The binder covers a patch of strands and loops on a VIT domain-containing protein from the Microgenomates group. Much of this surface is one loop, mixing hydrophobic and charged side chains, and the strand that follows it. The binder is a nanobody, and it meets the patch with CDR2, CDR3 and some framework.

Target sequence: MFIKQAVRQEIEVAGDGTITKTVTIDYRNPAPPSNCNLEAGELCLNGLYRDWVRLYVPQGSELIEATGAEIETKVYEDLGKTVFETFYGDQAPLRPEGTKQLTFKYKLPFKLEKGNDYQLLIQKQPGTYNPEYEVILNGQQEIFELTADRQLQLSR

Starting nanobody: QVQLVESGGRLVQTGGSLRLSCAASGDTSSINTMGWFRQAPGKEREFVAAILLKTRAKYYADSVAGRFTISRDNAKNTVALQMNSLKPEDTAIYYCAASPNIDDPVNPDYWGQGTQVTVSS

Backbone model:
Amino acid sequence: MFIKQAVRQEIEVAGDGTITKTVTIDYRNPAPPSNCNLEAGELCLNGLYRDWVRLYVPQGSELIEATGAEIETKVYEDLGKTVFETFYGDQAPLRPEGTKQLTFKYKLPFKLEKGNDYQLLIQKQPGTYNPEYEVILNGQQEIFELTADRQLQLSR
Amino acid sequence: QVQLVESGGRLVQTGGSLRLSCAASGDTSSINTMGWFRQAPGKEREFVAAILLKTRAKYYADSVAGRFTISRDNAKNTVALQMNSLKPEDTAIYYCAASPNIDDPVNPDYWGQGTQVTVSS
Repeated sequence: MFIKQAVRQEIEVAGDGTITKTVTIDYRNPAPPSNCNLEAGELCLNGLYRDWVRLYVPQGSELIEATGAEIETKVYEDLGKTVFETFYGDQAPLRPEGTKQLTFKYKLPFKLEKGNDYQLLIQKQPGTYNPEYEVILNGQQEIFELTADRQLQLSR
Repeated sequence: QVQLVESGGRLVQTGGSLRLSCAASGDTSSINTMGWFRQAPGKEREFVAAILLKTRAKYYADSVAGRFTISRDNAKNTVALQMNSLKPEDTAIYYCAASPNIDDPVNPDYWGQGTQVTVSS
């Protein structure tokens, strides 16, 4: 079963070089509603979706806010990264044709020198649909379909 | 595959200045970021500064912003760290680091052997 994703990254670079990111992930279950009865023990192939979500960010990133998940976001270190981990769909599963939005706001553990452009590498995960991707830097927007890894140089 | 060699660590007085240098050799074609980390006695290794080799964008830890300057030398794959207004808490082994990654300077793939910087009070 494929869940469609759209990703939005909003990046704010303050005058002192502090970098704050807001990552929003929109999930859509494109499956049509099932007409089977789960309470009667029927197998519902176009059924409910739930998943763990792990956002890997630079080690030392500080989570400011996380919304849209059923459990409190767990923060830990793994593979030289900071991980923001949460879960959706246990109590409110993503129903066929339903949508869910998760948002993570965090501060990066480094400052960008004044007068430099921010460099962003967006890596496409293998086996996913090509998500619609939106990047906003200090109010300037780019929208594209992520078909392969993408490098952006963003003016502040 | 990639070798990093630091130089320039020594003893300096509080308020002094020091310049570290690092040269990368070997299979350097995929290296996009070079930078510096440090490890003080009894502490974990921490990020100091990084520079993207192509664009020369520079990143600094909060603790050194305004005091340290990273720069790319004229020679390809060589970087320097100019350290000014040194404090006793800057005492550490300073490691050169390198990575193919352009947006995660705090997680490098390659490390040098380190050079000792000692700041006396």

All structures and changes in binding described here are computed, and none has been confirmed by measurement. Each candidate is made from, and compared with, the best design so far, which I call the reference.

The first candidate is K58T, in CDR2. The lysine lies against target E113, forming a salt bridge and a backbone-to-backbone hydrogen bond with it, and its backbone also bonds to target N116. The variant's predicted grip is far looser, so the lysine stays. No reliable bound structure emerges. Threonine cannot supply the charge pairing, and its branched side chain may disturb the backbone bonds too.

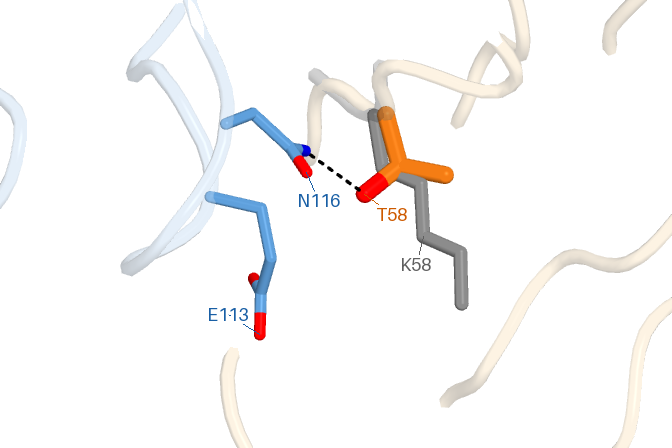
K58T beside target E113 and N116, with the old side chain in gray, the new one in orange and target residues in blue. The close-ups each come from a single predicted structure, whose polar contacts are dashed; some don't hold up in repeat predictions, and the text doesn't count them.

N107D changes a CDR3 asparagine that rests on target G80. The modelled interaction is essentially unaffected, and the reference stands. The aspartate forms a salt bridge with target K81, but binder D104 stops packing against that same lysine, so gain and loss may cancel.

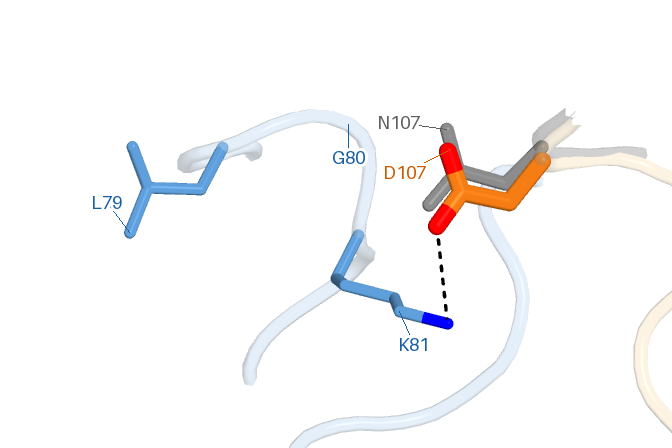
N107D with target L79, G80 and K81.

N107G removes that same side chain from beside target G80. Against the reference, it is predicted to be far worse and is dropped. The nanobody can no longer be placed with confidence. Since aspartate is tolerated, I suspect a side chain of about this size helps CDR3 hold its shape, whereas glycine leaves it too flexible.

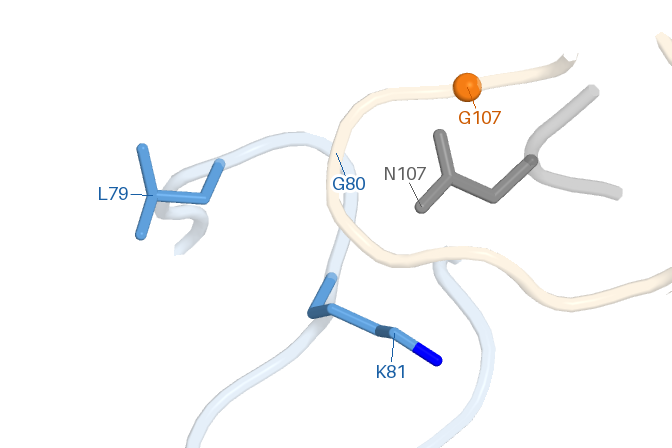
N107G laid onto the earlier design's pose, near target L79, G80 and K81.

Next come T55L in CDR2 and I102D in CDR3, together. The threonine only grazes target Q119 and Q153, while the isoleucine sits against target L121 and Q151. The computed hold on the target is looser, and neither mutation is kept. The bound arrangement is uncertain. Putting a charge against a leucine is a plausible cost, but the two effects cannot be separated.

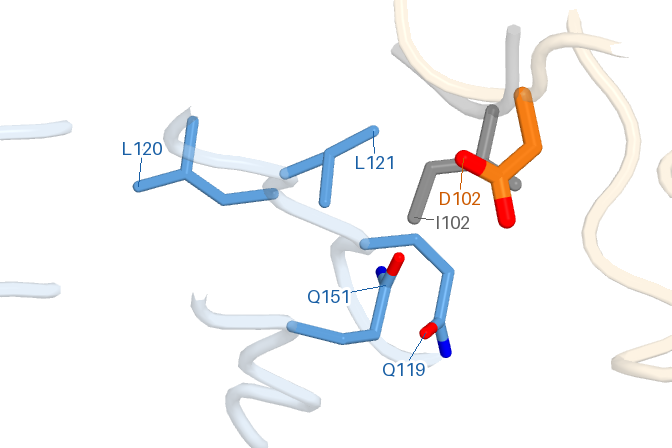
I102D with target Q119, L120, L121 and Q151.

A57L enlarges a CDR2 alanine that touches target N116. The predicted interaction suffers badly, so the reference is unchanged. There is no trustworthy pose to inspect, but the likely trouble is that leucine needs more room than the target loop leaves here.

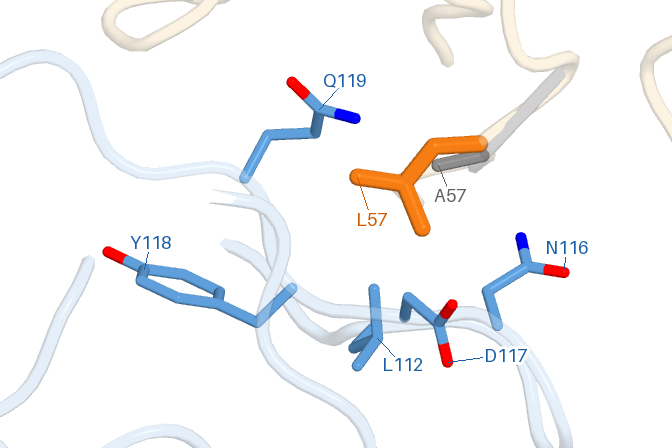
A57L among target L112, N116, D117, Y118 and Q119.

P108M replaces a CDR3 proline that has no lasting contact with the target. It comes out better in the prediction and becomes the reference. The methionine makes no stable contact either, but binder D103 now packs against target L120, while binder N107 leaves target G80. The benefit looks indirect: lifting proline's backbone constraint may let CDR3 settle differently.

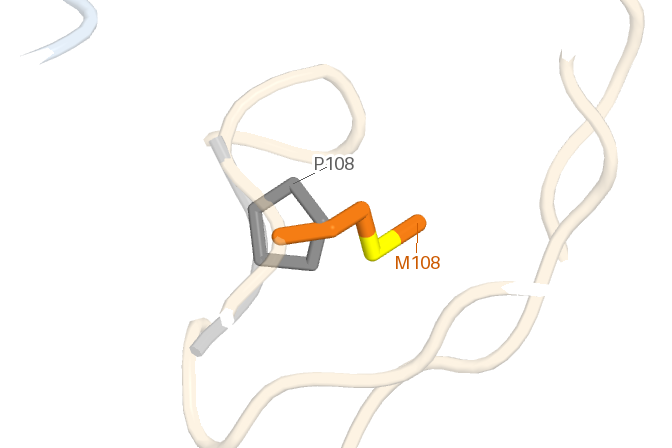
P108M, with no target residue close enough to be drawn.

On that background, V106L lengthens a CDR3 valine nestled among target P58, Q59 and F110. The variant is expected to grip far more loosely, and valine is retained. Of those partners, the leucine keeps only F110. Both side chains are hydrophobic, so this spot appears to select for shape and size.

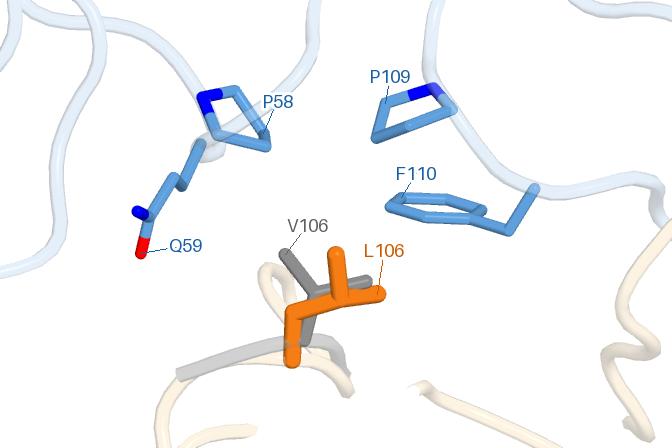
V106L with target P58, Q59, P109 and F110.

D104W replaces the CDR3 aspartate that lies on target P58 and pairs with the charge of target K81. The computed interaction suffers greatly, and the mutation is discarded. No dependable pose is found. Tryptophan cannot make the salt bridge, and its bulk may be hard to accommodate as well.

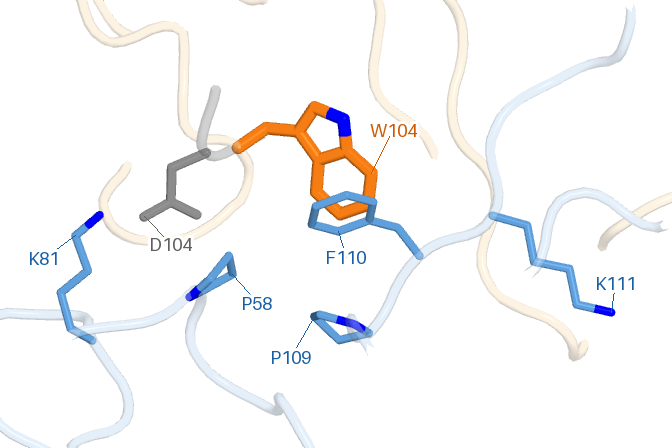
D104W laid onto the earlier design's pose, with target P58, K81, P109, F110 and K111.

A57S adds a hydroxyl to the CDR2 alanine beside target N116. Predicted binding improves on the reference, and the serine is carried forward with M108. It hydrogen bonds to the backbone of target D117, and its neighbours engage as well: binder T55 packs against target Q119, binder Y59 bonds to that residue's backbone, and binder Y60 bonds to target E113. Serine seems small enough to fit where leucine does not, while offering a polar partner that alanine cannot.

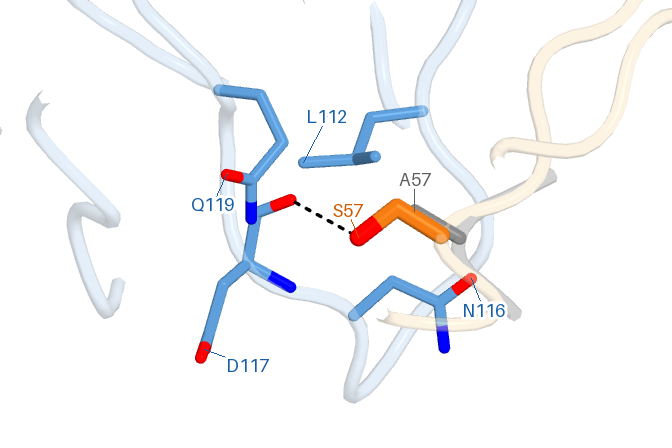
A57S with target L112, N116, D117 and Q119.

K54I in CDR2 and N101S in CDR3 arrive together, at positions without persistent target contacts. The modelled grip is tighter, and both join the reference. Neither new side chain engages the target steadily, though binder D103 gains packing against target Q119. The contacts do little to explain the gain, and neither mutation can be credited alone.

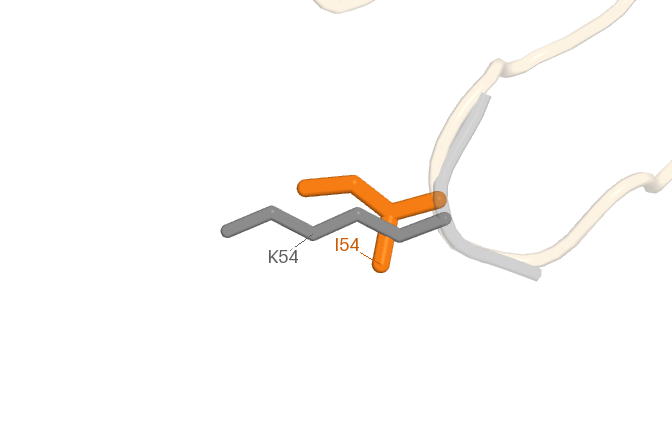
K54I, with no target residue near enough to be shown.

I102G strips away the CDR3 side chain that covers target L121 and Q151. The interaction is predicted to suffer, so isoleucine stays. Glycine merely brushes target Q119 and Q151. Lost hydrophobic packing is the probable cause, which would also fit the earlier candidate carrying aspartate here.

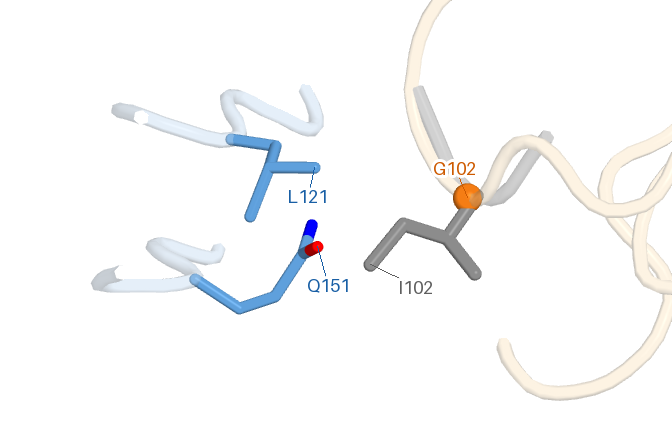
I102G with target L121 and Q151.

Y59F takes the hydroxyl off a CDR2 tyrosine that packs against target I19, F110 and L112 and hydrogen bonds to the backbone of target Q119. It is computed to be far worse than the reference and is set aside. The ring keeps its hydrophobic partners and adds target Y118, but the hydrogen bond is gone. Binder L52, S57 and K58 also lose contacts with target Q119, D117 and N116, respectively. New packing of binder I54 on target L121 and binder I102 on target Q123 does not compensate. The hydroxyl probably holds this stretch of CDR2 in register.

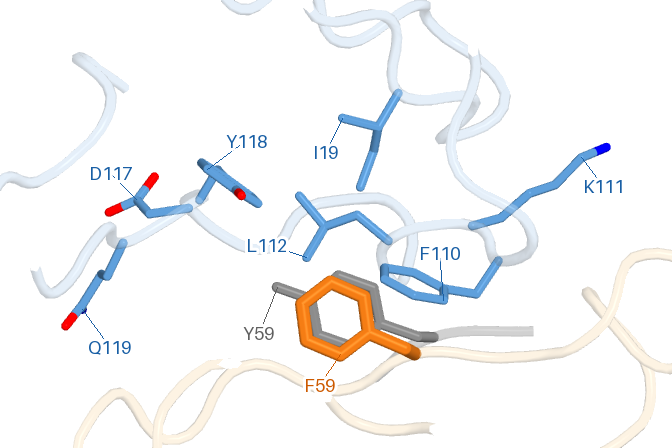
Y59F among target I19, F110, L112, Y118 and Q119.

T55K and R56G alter adjacent CDR2 residues, the first resting on target Q119 and the second just skimming target N116. The predicted grip is about as tight as before, and neither is adopted. The lysine keeps Q119 and reaches target Q153, the glycine stays at the fringe of N116, and binder Y59 picks up target Y118. The extra packing brings no evident net benefit.

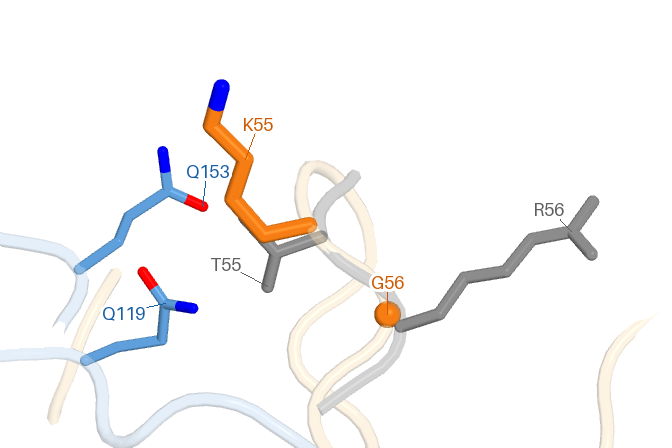
T55K and R56G with target Q119 and Q153.

P100S replaces another CDR3 proline lacking any regular target contact. The modelled interaction is about the same, so the proline remains. Serine also stays clear of the target. Binder K58 loses its salt bridge with target E113, which suggests that charge pairing alone does not account for the cost of K58T.

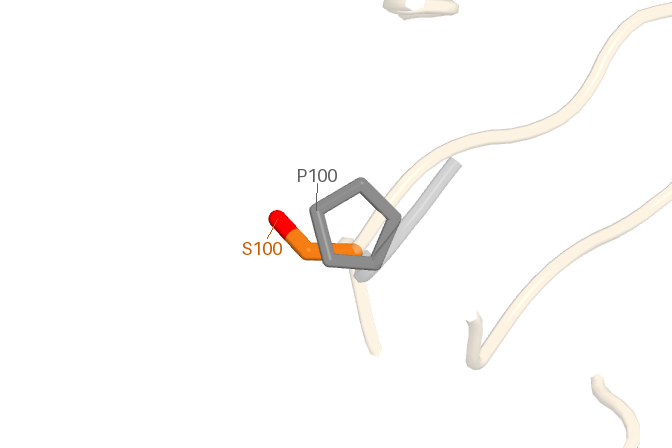
P100S, with no target residue within drawing range.

S29F, at a CDR1 position with no sustained target contact, is combined with T55K, at the threonine against target Q119. The pair is predicted to be roughly equivalent to the reference and is not kept. The phenylalanine finds no steady partner, while the lysine again spans target Q119 and Q153 and binder Y59 again meets target Y118. Position 29 appears to lie outside the interface.

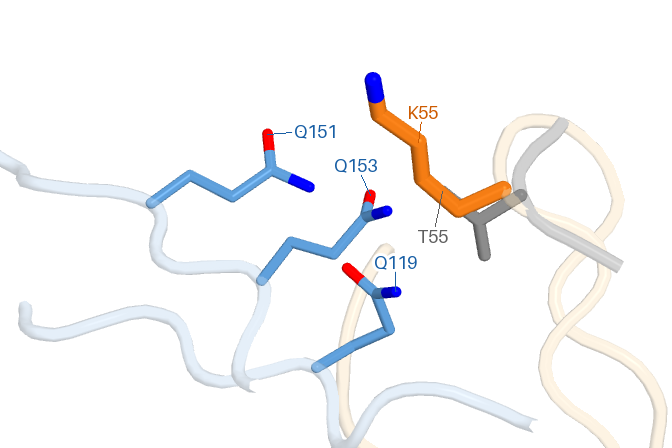
T55K with target Q119, Q151 and Q153.

S57T and K58R come together in CDR2. In the reference, the serine hydrogen bonds to target Q119 and the backbone of target D117, and the lysine holds target E113 and N116. The computed grip is much looser, and both are rejected. Yet the new residues retain those contacts, and threonine adds packing on target N116 and Q119. The losses lie elsewhere: binder Y59 and Y60 give up hydrogen bonds to target Q119 and E113, respectively, and binder D103 comes off Q119. Extra bulk at either position may nudge the neighbours out of place.

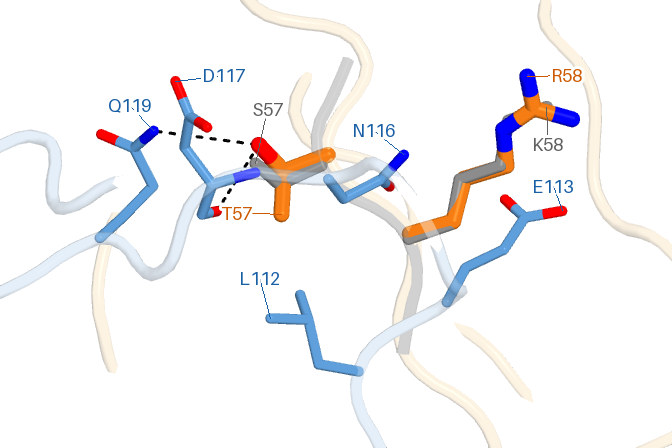
S57T and K58R with target L112, E113, N116, D117 and Q119.

T55K now appears alone, replacing the threonine that lies on target Q119. The predicted interaction is essentially unchanged, as is the reference. The added contacts, lysine with target Q153 and binder Y59 with target Y118, recur and can now be assigned to this mutation. Perhaps they only repay the cost of ordering a long, flexible side chain.

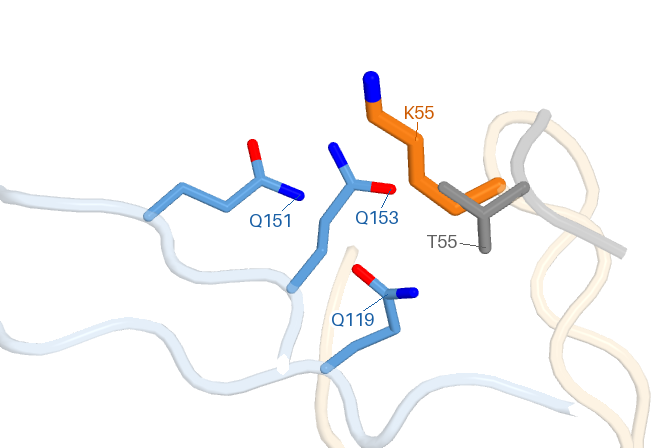
T55K beside target Q119, Q151 and Q153.

K58N and P105A change the CDR2 lysine bound to target E113 and N116 and a CDR3 proline lying against target F110. The prediction is far worse than for the reference, and neither is taken up. No convincing bound structure results. Shortening residue 58 recalls K58T, but losing the proline's packing and rigidity could matter as much.

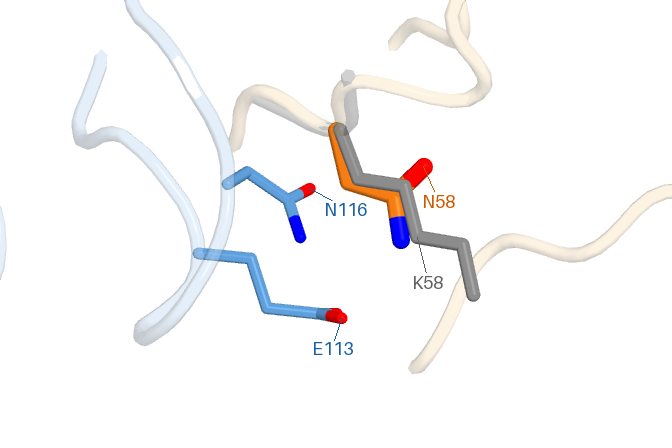
K58N laid onto the earlier design's pose, with target E113 and N116.

The best design overall carries K54I, A57S, N101S and P108M. It is predicted to bind far better than the starting nanobody, and its interface is modelled with confidence.

Final nanobody: QVQLVESGGRLVQTGGSLRLSCAASGDTSSINTMGWFRQAPGKEREFVAAILLITRSKYYADSVAGRFTISRDNAKNTVALQMNSLKPEDTAIYYCAASPSIDDPVNMDYWGQGTQVTVSS

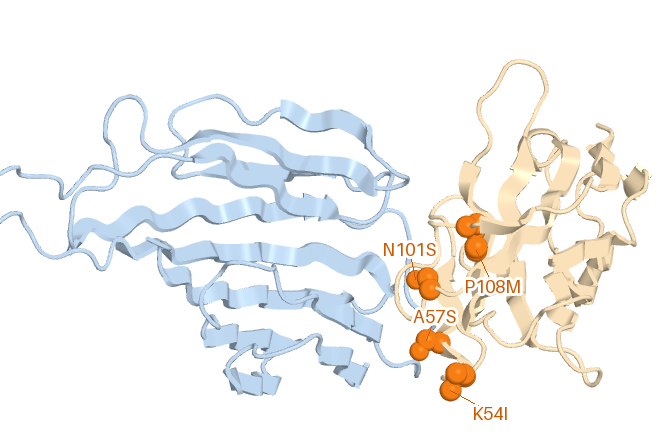
The whole final complex, with the target in pale blue, the binder in pale orange and the side chains that differ from the start as orange spheres.

For this target, the predictions favor a closely fitted CDR2 along target residues 110 to 119. On the binder, that means a small hydrogen-bonding serine at 57, lysine at 58 and tyrosine at 59, whose hydroxyl matters even when the ring's packing is preserved. Framework Y60 and D62 extend the polar contacts to target K111, E113 and K107. Target F110 is a hydrophobic hub, surrounded by binder F47, Y59, P105 and V106.

In CDR3, the predictions favor a hydrophobic isoleucine at 102 over target L121, aspartate at 104 facing target K81, compact valine at 106, and asparagine or aspartate at 107. Methionine at 108 and the pair I54 and S101 seem to help indirectly, while the substitutions tried at binder positions 29, 56 and 100, and lysine at 55, make little difference. The models argue against extra bulk at 57, 104 or 106, a shorter side chain at 58, phenylalanine at 59, and glycine at 102 or 107. At the centre of this interface, even a conservative substitution can be expected to cost a great deal.